# Designing a minibinder for a sugar diacid recognition domain

The target is a sugar diacid recognition domain-containing protein from Enterobacterales; the sequence used may be just one domain of it. The site is a mostly helical surface formed by the two ends of the chain, where nonpolar side chains are flanked by charged ones.

Target sequence: MIITTALANEIVARAMAIIHHNVNVIDHHGQIIASGERHRIGEQHEVAREVIRTGKRICINNAAEAARFHNVHPGITHPIIYDDRVVMLVGISGDPAALSRYAELSVLTAELLVRPALEMRET

The starting binder has 82 residues and meets the site with two helices.

Starting sequence: DDDDDDDDDDLEEDEEEEAFEEFMRALIDVFFERFEEIVEKEDAGDDDYDLDEVREVYQKAARRNRRRTMRKKEERKEERRR

In silico complex, binder last:
């Protein structure tokens, strides 16, 4: 595991305190490992599995789009890519149009936490 | 053929995890302080940040933090060898 569950939960807590939207950290298997909605930890995230397959972020713009998936809310699910592979994902709940900049900042922050974590463990 | 399996190996694994944890938590603090500043400016309508500049700030902090962490790890090993 690239980062521990404890660190993933710290990332979620810190991000949510700033942007006031639920944040999910998702592993490369599509499993939620940290979330502001604690009961979802351990669940498979259907949108995340699709992002892993395609390598492309997905925006769910409204409830109608969300209804196509099991237990999914409007929001953005964005991959963190290292060595041409999705190594983790960040999900942010809310209206994607309002979240776009927060999503970009959140993804950059997570990517640049994950990258040095991988480099630190490489020796 | 290198048979070096004393208690120091177990302690080194614990120290490496502790150093990694310390490194990550310090980095999280630095990154989220900057993140908060950017969001506060965005909420105030002062949208004057560049993601490439933020990336540079994060990368510089990660390099500095890695060097600090490795120095502290080495200092702990020296203190134990006394």
């Amino acid at each position: 595991m690239i980062i521990t569950t404890a660190l993933a939960n710290e990332i979620v807590a810190r991000a949510m305190a700033i942007i006031h939207h639920n944040v999910n950290v998702i592993d490369h298997h599509g499993q939620i490992i940290a979330s502001g909605e604690r009961h979802r930890i351990g669940e498979q995230h259907e949108v995340a599995r699709e992002v892993i397959r395609t390598g492309k972020r997905i925006c769910i713009n409204n409830a109608a789009e969300a209804a196509r998936f099991h237990n999914v809310h409007p929001g953005i699910t964005h991959p963190i890519i290292y060595d041409d592979r999705v190594v983790m994902l960040v999900g942010i709940s809310g209206d994607p149009a309002a979240l776009s900049r927060y999503a970009e900042l959140s993804v950059l922050t997570a990517e640049l936490l994950v990258r040095p974590a991988l480099e630190m463990r490489e020796t | 053929d290198d048979d070096d399996d004393d208690d120091d190996d177990d302690l080194e694994e614990d120290e490496e995890e502790e150093a990694f944890e310390e490194f990550m938590r310090a980095l999280i603090d630095v990154f989220f302080e900057r993140f908060e500043e950017i969001v506060e400016k965005e909420d105030a309508g002062d949208d004057d940040y560049d993601l490439d500049e933020v990336r540079e700030v994060y990368q510089k902090a990660a390099r500095r933090n890695r060097r600090r962490t490795m120095r502290k790890k080495e200092e702990r090993k020296e203190e134990r060898r006394r």

Every structure and outcome here is computed, and none is measured. Each step makes changes to the binder and compares the result with the template, the best design so far.

## Glu21 to Ala and Phe35 to Lys

What happens when Glu21 becomes Ala and Phe35 becomes Lys in the first helix? The variant scores far below the template and is dropped.

The model cannot place it reliably. Glu21 only grazes the target, whereas Phe35 lies against target Ile18, Ile19, Leu105 and Ser106. A charge in this largely greasy patch is the likelier cause, though the two changes are not separated.

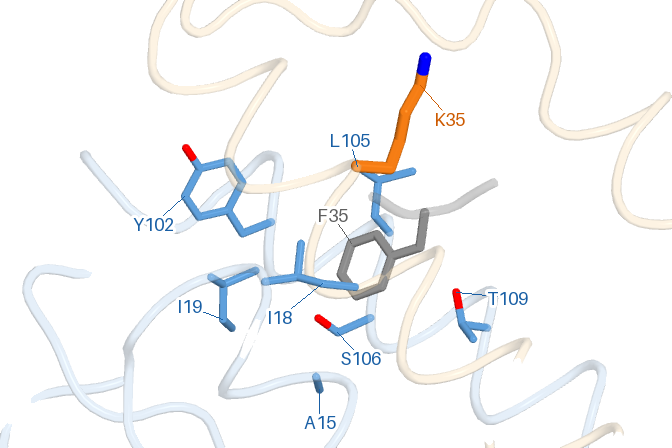
Phe35 to Lys, with the variant overlaid on the earlier pose near target Ile18, Ile19 and Leu105; the old side chain is gray, the new one orange and the target's residues blue. Throughout, dashed lines are the polar contacts of just the one model drawn; the discussion ignores those that don't recur across predictions.

## Ala26 to Lys

How does the first helix take Ala26 to Lys? By the model, the design is more likely to bind, and it becomes the template.

Neither side chain holds a contact with the target. Elsewhere, binder Tyr49 moves its hydrogen bond to the backbone of target Arg101, but the contacts do not clearly explain the gain.

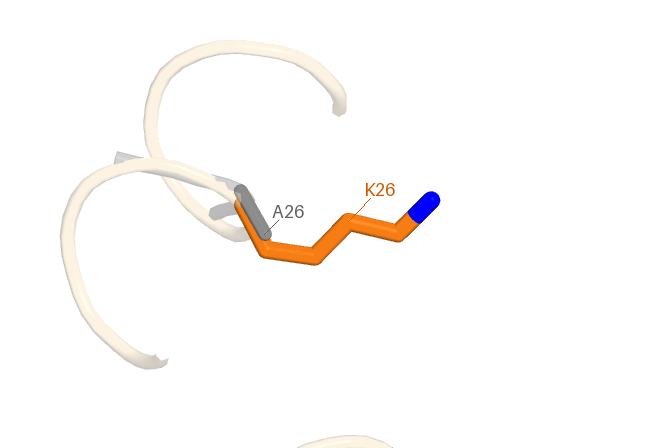
Ala26 to Lys, with no target residue close enough to draw.

## Tyr58 to Gln

Can Gln stand in for Tyr58 in the second helix? This step scores far below the template and is set aside.

Tyr58 rests against target Leu108, Thr109 and Leu112 and hydrogen-bonds to Thr109. With Gln, no dependable pose emerges. Gln can form hydrogen bonds too, so the loss probably reflects the ring's reach and broad nonpolar face.

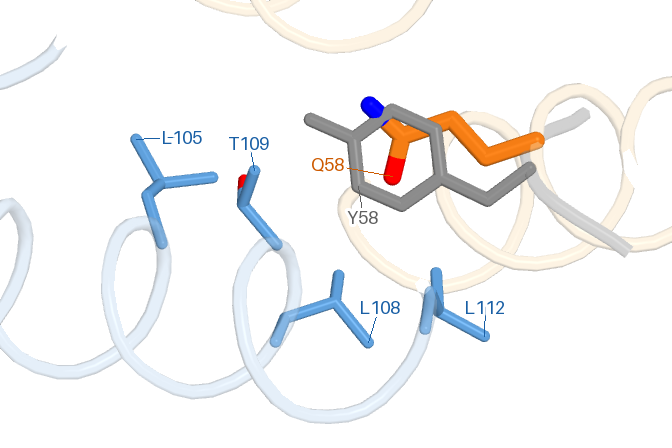
Tyr58 to Gln beside target Leu108, Thr109 and Leu112.

## Glu21 to Met and Phe35 to Ala

What of Met for Glu21 together with Ala for Phe35? The model finds the variant far less likely to bind, so the template stays.

Its placement is again uncertain. Glu21 merely brushes target Thr4, but Ala is too short to span Ile18, Ile19 and Leu105 on the target as Phe35 does. Losing the ring would explain both results at position 35, although position 21 also changes each time.

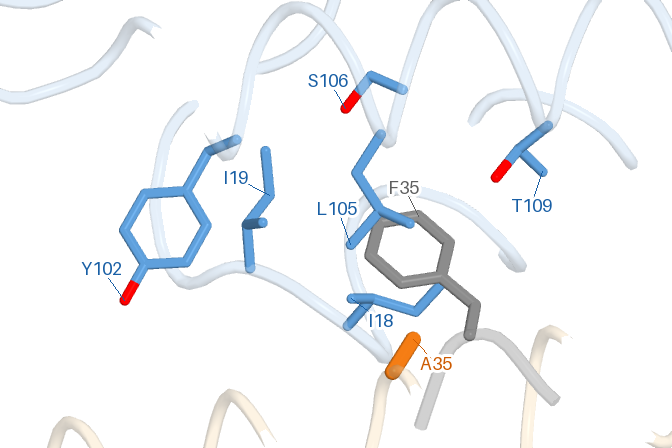
Phe35 to Ala among target Ile18, Ile19, Leu105 and Ser106.

## Phe31 to Val

What follows from Phe31 to Val, midway along the first helix? The result scores far below the template and is not kept.

Val still touches target Thr109 and Leu113 but lacks Phe's contact with Leu112. Binder Arg55 also leaves Leu112, and Tyr58 loses its hydrogen bond to Thr109. The large ring seems to support the fit of both helices.

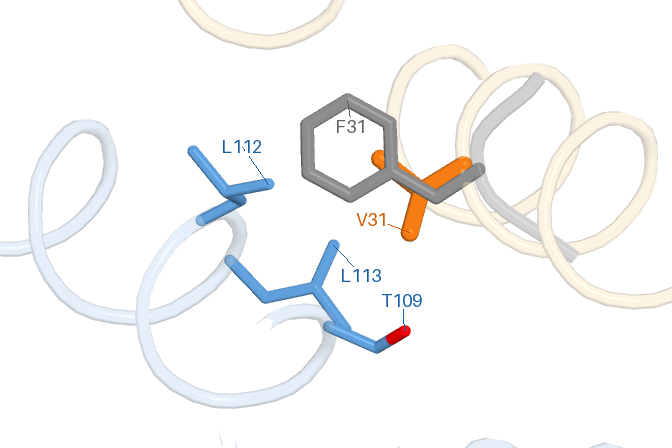
Phe31 to Val facing target Thr109, Leu112 and Leu113.

## Tyr49 to Pro

How does Tyr49 to Pro play out in the loop between the helices? By the model, binding is less likely, and the template stands.

Pro gives up the hydrogen bond to the backbone of target Arg101, and binder Tyr58 slips off target Leu108. New salt bridges, from binder Asp48 to target Arg101 and binder Arg55 to target Glu111, evidently do not compensate. Proline's rigid backbone may distort the loop.

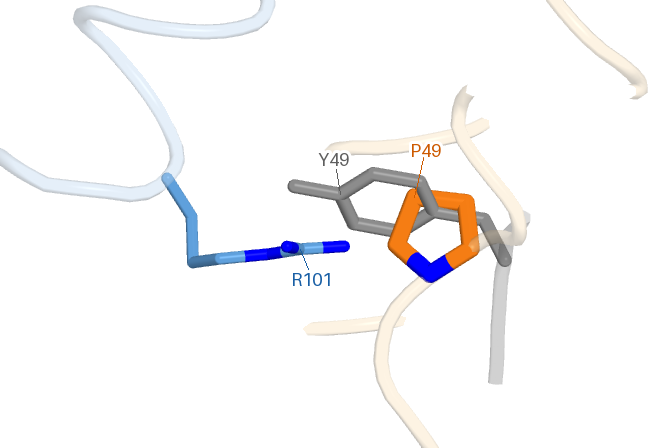
Tyr49 to Pro next to target Arg101.

## Ile38 to Thr

What does Ile38 to Thr do, late in the first helix? It scores above the template and replaces it.

Thr is smaller and more polar, yet keeps Ile's contact with target Leu105. Binder Glu42 now reaches target Tyr102, while Phe32 leaves target Ile18 and Tyr49 loses its hydrogen bond. The smaller side chain may let this end of the helix settle differently, though the contacts give no clear reason for the gain.

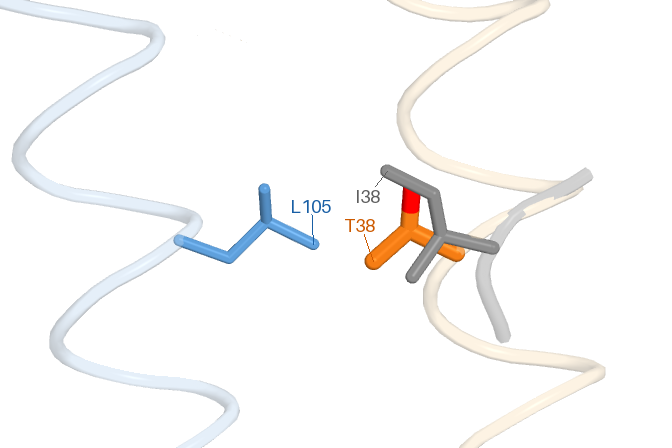
Ile38 to Thr beside target Leu105.

## Glu16 to Lys and Glu42 to Phe

Where do Glu16 to Lys and Glu42 to Phe, at opposite ends of the first helix, leave the design? The model rates it more likely to bind, and both changes enter the template.

Position 16 has no lasting target contact either way. Phe42 gives up Glu's salt bridge to target Arg101 but lies against Arg101, Tyr102 and now Leu105, and its backbone hydrogen-bonds to Arg101. Binder Val39 gains target Ile19, while Leu51 loses Leu105. Wider nonpolar contact is a plausible explanation, but neither change is tested alone.

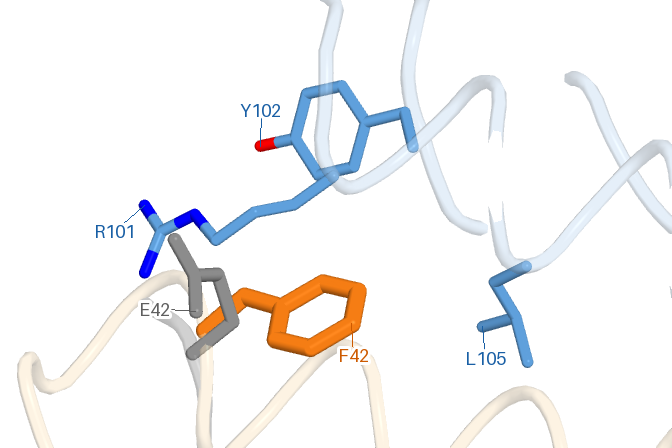
Glu42 to Phe with target Arg101, Tyr102 and Leu105.

## Lys41 to Arg and Tyr58 to Gln

How does Lys41 to Arg fare alongside Tyr58 to Gln? The pair scores below the template and is discarded.

Position 41 stays clear of the target. Gln58 retains only target Leu112, losing Leu108 and Thr109 along with the hydrogen bond, and Phe42's backbone bond to target Arg101 also goes. Given its earlier result alone, Gln58 is the probable cause.

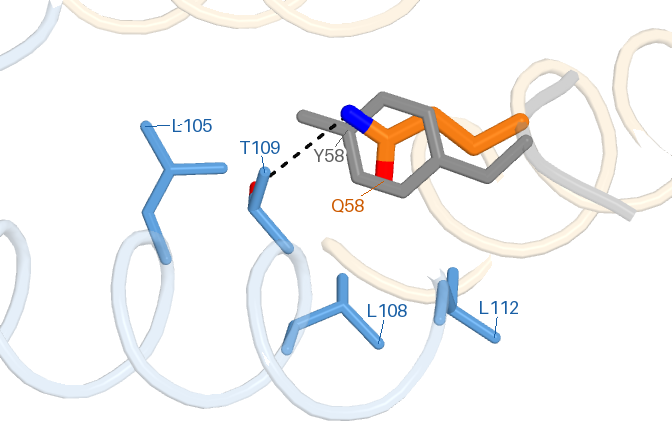
Tyr58 to Gln near target Leu105, Leu108, Thr109 and Leu112.

## Glu36 to Arg

Does reversing a first-helix charge, Glu36 to Arg, matter? The variant scores about level with the template, which is retained.

Both side chains lean on target Ile18. That contact presumably uses their carbon stems, leaving the charge at the tip with little role.

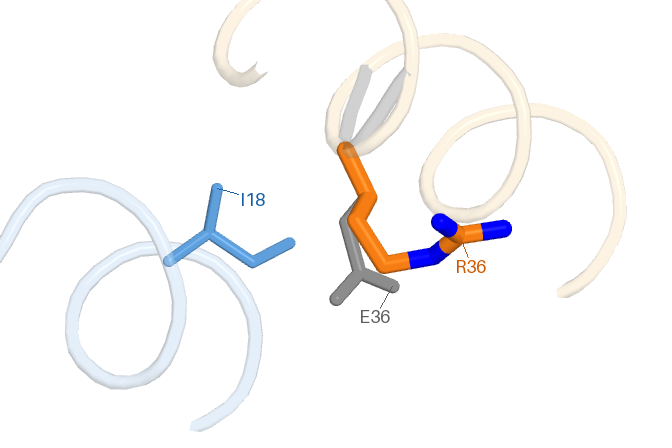
Glu36 to Arg next to target Ile18.

## Ile28 to Val and Glu36 to Val

What if Ile28 and Glu36 both become Val? By the model, binding is about as likely as before, and neither change is kept.

Val28, one carbon smaller than Ile, still meets target Ile11 and Leu113. Val36 falls short of target Ile18, while binder Phe31 and Phe35 lose target Thr109 and Ser106, respectively. These contacts appear dispensable while the main nonpolar ones remain.

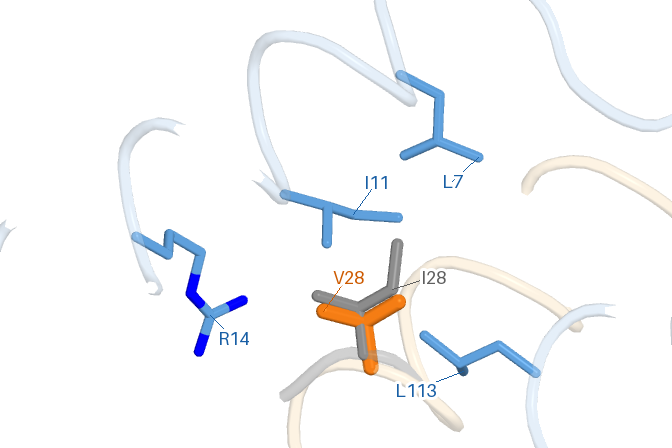
Ile28 to Val near target Leu7, Ile11, Arg14 and Leu113.

## Ala62 to Lys

What comes of Ala62 to Lys in the second helix? The design scores far below the template and is rejected.

Ala62 sits against target Pro116. Lys trades that contact for a salt bridge to target Glu119, and the first helix rearranges its contacts: binder Glu17 and Phe20 lose target Arg121, and Phe23 loses target Met120. A long side chain probably cannot fit where the methyl group does.

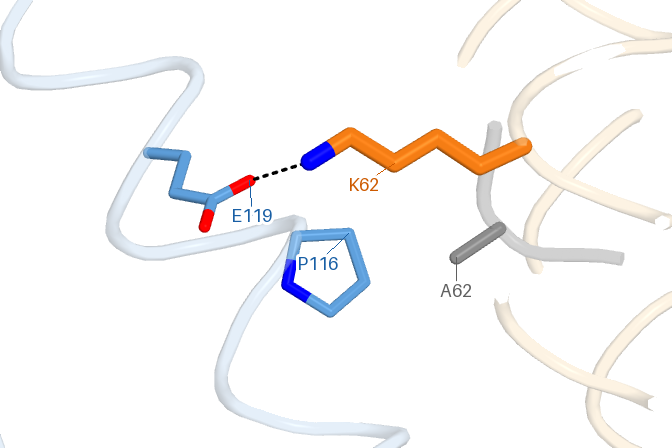
Ala62 to Lys with target Pro116 and Glu119.

## Tyr49 to Val

How does the loop respond to Tyr49 to Val? The model sees little difference in the likelihood of binding, so the template is unchanged.

In this template Tyr49 only skims target Arg101, as does Val. Phe42's backbone hydrogen bond disappears without evident cost. The earlier setback with Pro may therefore reflect its rigidity, or a larger role for Tyr49 in that older template.

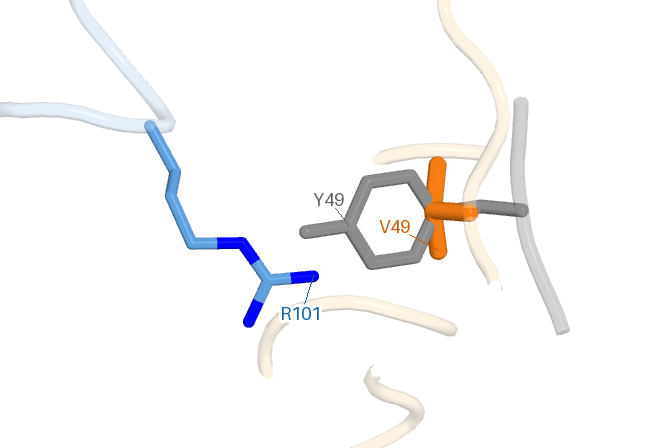
Tyr49 to Val beside target Arg101.

## Phe31 to Val on the current template

How does Phe31 to Val behave in this newer setting? By the model, it is far less likely to bind, and Phe stays.

Once more Val keeps target Thr109 and Leu113 but misses Leu112. Distant contacts vanish too, including binder Val39 with target Ile19 and Met70 with target Met120. Two matching outcomes suggest that this position needs bulk as well as nonpolar character.

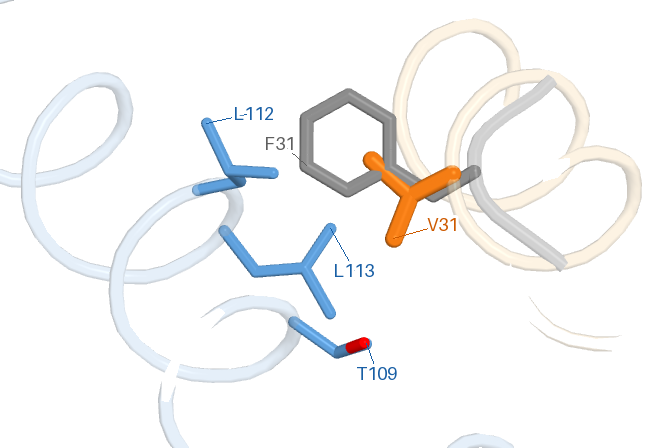
Phe31 to Val against target Thr109, Leu112 and Leu113.

## Gln59 to Glu

What is the effect of Gln59 to Glu in the second helix? It scores roughly even with the template and is not adopted.

Glu preserves Gln's contact with target Leu112 and adds a salt bridge to target Arg115. However, binder Arg55 now lies near that same positive charge, and Met70 leaves target Thr123. The attraction and repulsion may cancel.

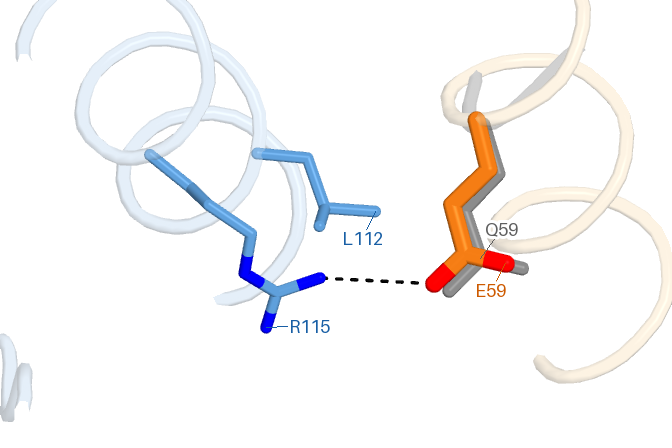
Gln59 to Glu near target Leu112 and Arg115.

## Leu27 to Tyr

How does Leu27 to Tyr sit in the first helix? Binding is far less likely, by the model, and Leu is kept.

Tyr touches the same target residues, Leu113 and Pro116, but binder Ala62 loses target Pro116, Arg66 loses Met120 and Phe35 loses Thr109. New polar links form from binder Arg66 to target Glu119 and Lys73 to target Thr123. The larger, polar-tipped ring may wedge the second helix out of position.

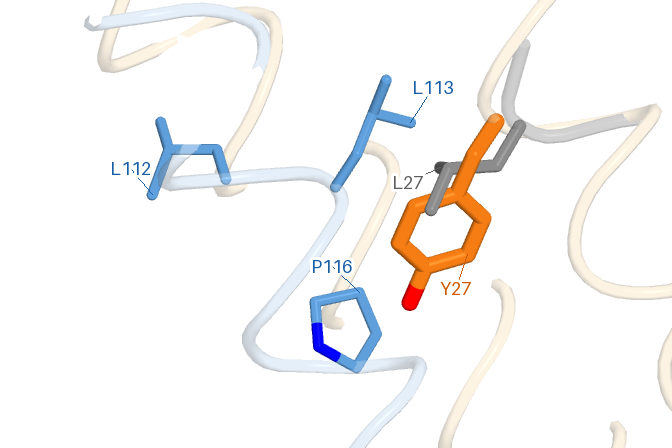
Leu27 to Tyr facing target Leu112, Leu113 and Pro116.

## Asp4 to Met

Does Asp4 to Met, in the binder's acidic tail, make a difference? The two designs score about the same, and the template remains.

Neither residue makes a stable contact with the target, which fits the lack of effect.

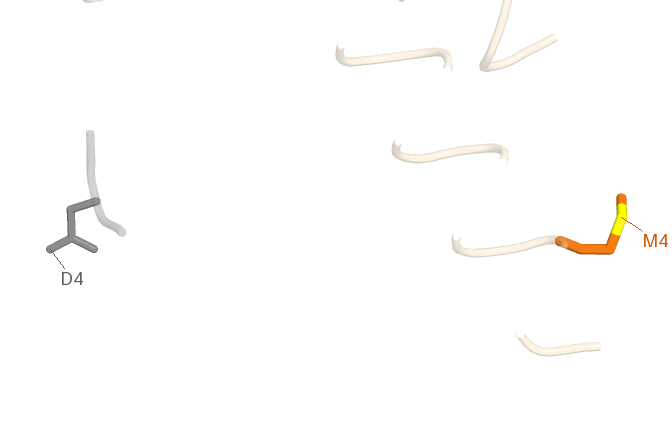
Asp4 to Met, with the old binder overlaid on the new pose and no target residue close enough to draw.

## Asp1 to Asn and Ala62 to Lys

What results from pairing Asp1 to Asn with Ala62 to Lys? The combination scores far below the template and is dropped.

Position 1 is out of contact before and after. Lys62 loses target Pro116 and this time finds no steady partner, while binder Glu17 and Phe20 again part from target Arg121. The resemblance to Lys62 alone points to that change.

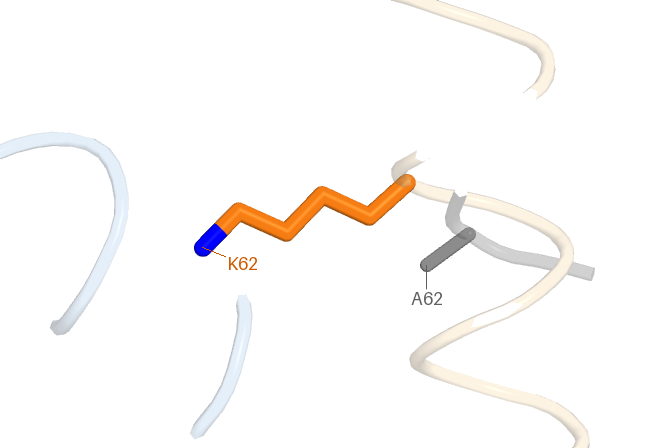
Ala62 to Lys, with the old binder overlaid on the new pose and no target residue near enough to show.

## Tyr58 to Gln and Arg68 to Glu

How does the second helix take Tyr58 to Gln with Arg68 to Glu? The model makes this variant far less likely to bind, and the template holds.

Position 68 engages the target with neither side chain. Gln58 keeps target Leu112 but gives up Leu108 and Thr109, including the hydrogen bond. Every variant with Gln58 scores below its template, which implicates the missing tyrosine.

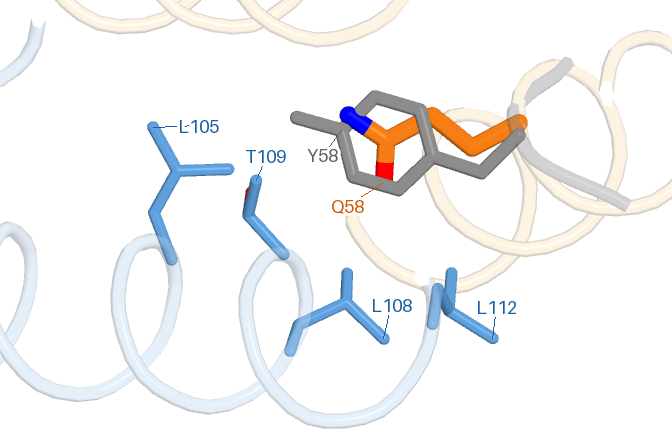
Tyr58 to Gln among target Leu105, Leu108, Thr109 and Leu112.

## The final design

The best design carries Glu16 to Lys, Ala26 to Lys, Ile38 to Thr and Glu42 to Phe. It scores far above the start, and its interface is predicted with confidence.

Final sequence: DDDDDDDDDDLEEDEKEEAFEEFMRKLIDVFFERFEETVEKFDAGDDDYDLDEVREVYQKAARRNRRRTMRKKEERKEERRR

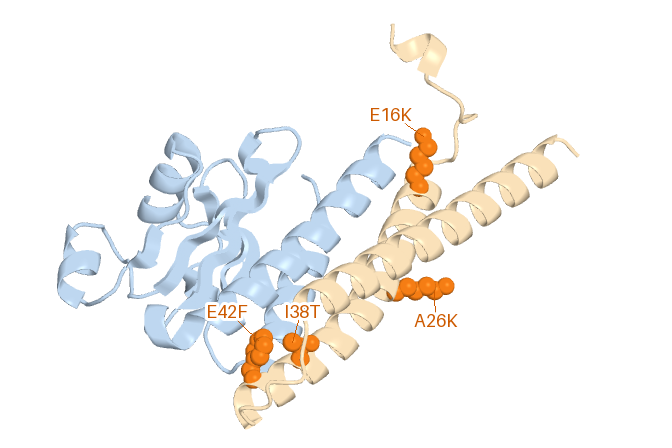
The whole final complex, with the target pale blue, the binder pale orange and the side chains that differ from the start as orange spheres.

## What this target wants from a binder

The predictions favor an aromatic core. Binder Phe31 covers target Thr109, Leu112 and Leu113, and Tyr58 lies across Leu108, Thr109 and Leu112 with a hydrogen bond to Thr109. Phe35, between target Ile18, Ile19 and Leu105, also appears important, though it is never changed alone. Binder Phe20, Phe23, Met24 and Phe32 extend the nonpolar face, and Glu17 and Asp29 pair with target Arg121 and Arg14, but these positions are untested.

Around target Pro116, the model prefers a close fit, with Leu at binder position 27 and a small Ala at 62. Near target Leu105, it favors Thr38 and, as part of a paired change, Phe42. Lys26 and Lys16 belong to the best design without a clear role in contact. Binder positions 4, 36 and 59 tolerate the changes tried, and 28 and 49 accept Val.

The predictions argue against shrinking the core aromatics, enlarging the side chains beside target Pro116 or putting Pro at binder position 49. They also give little reason to chase salt bridges: none of the variants that gain one scores above its template.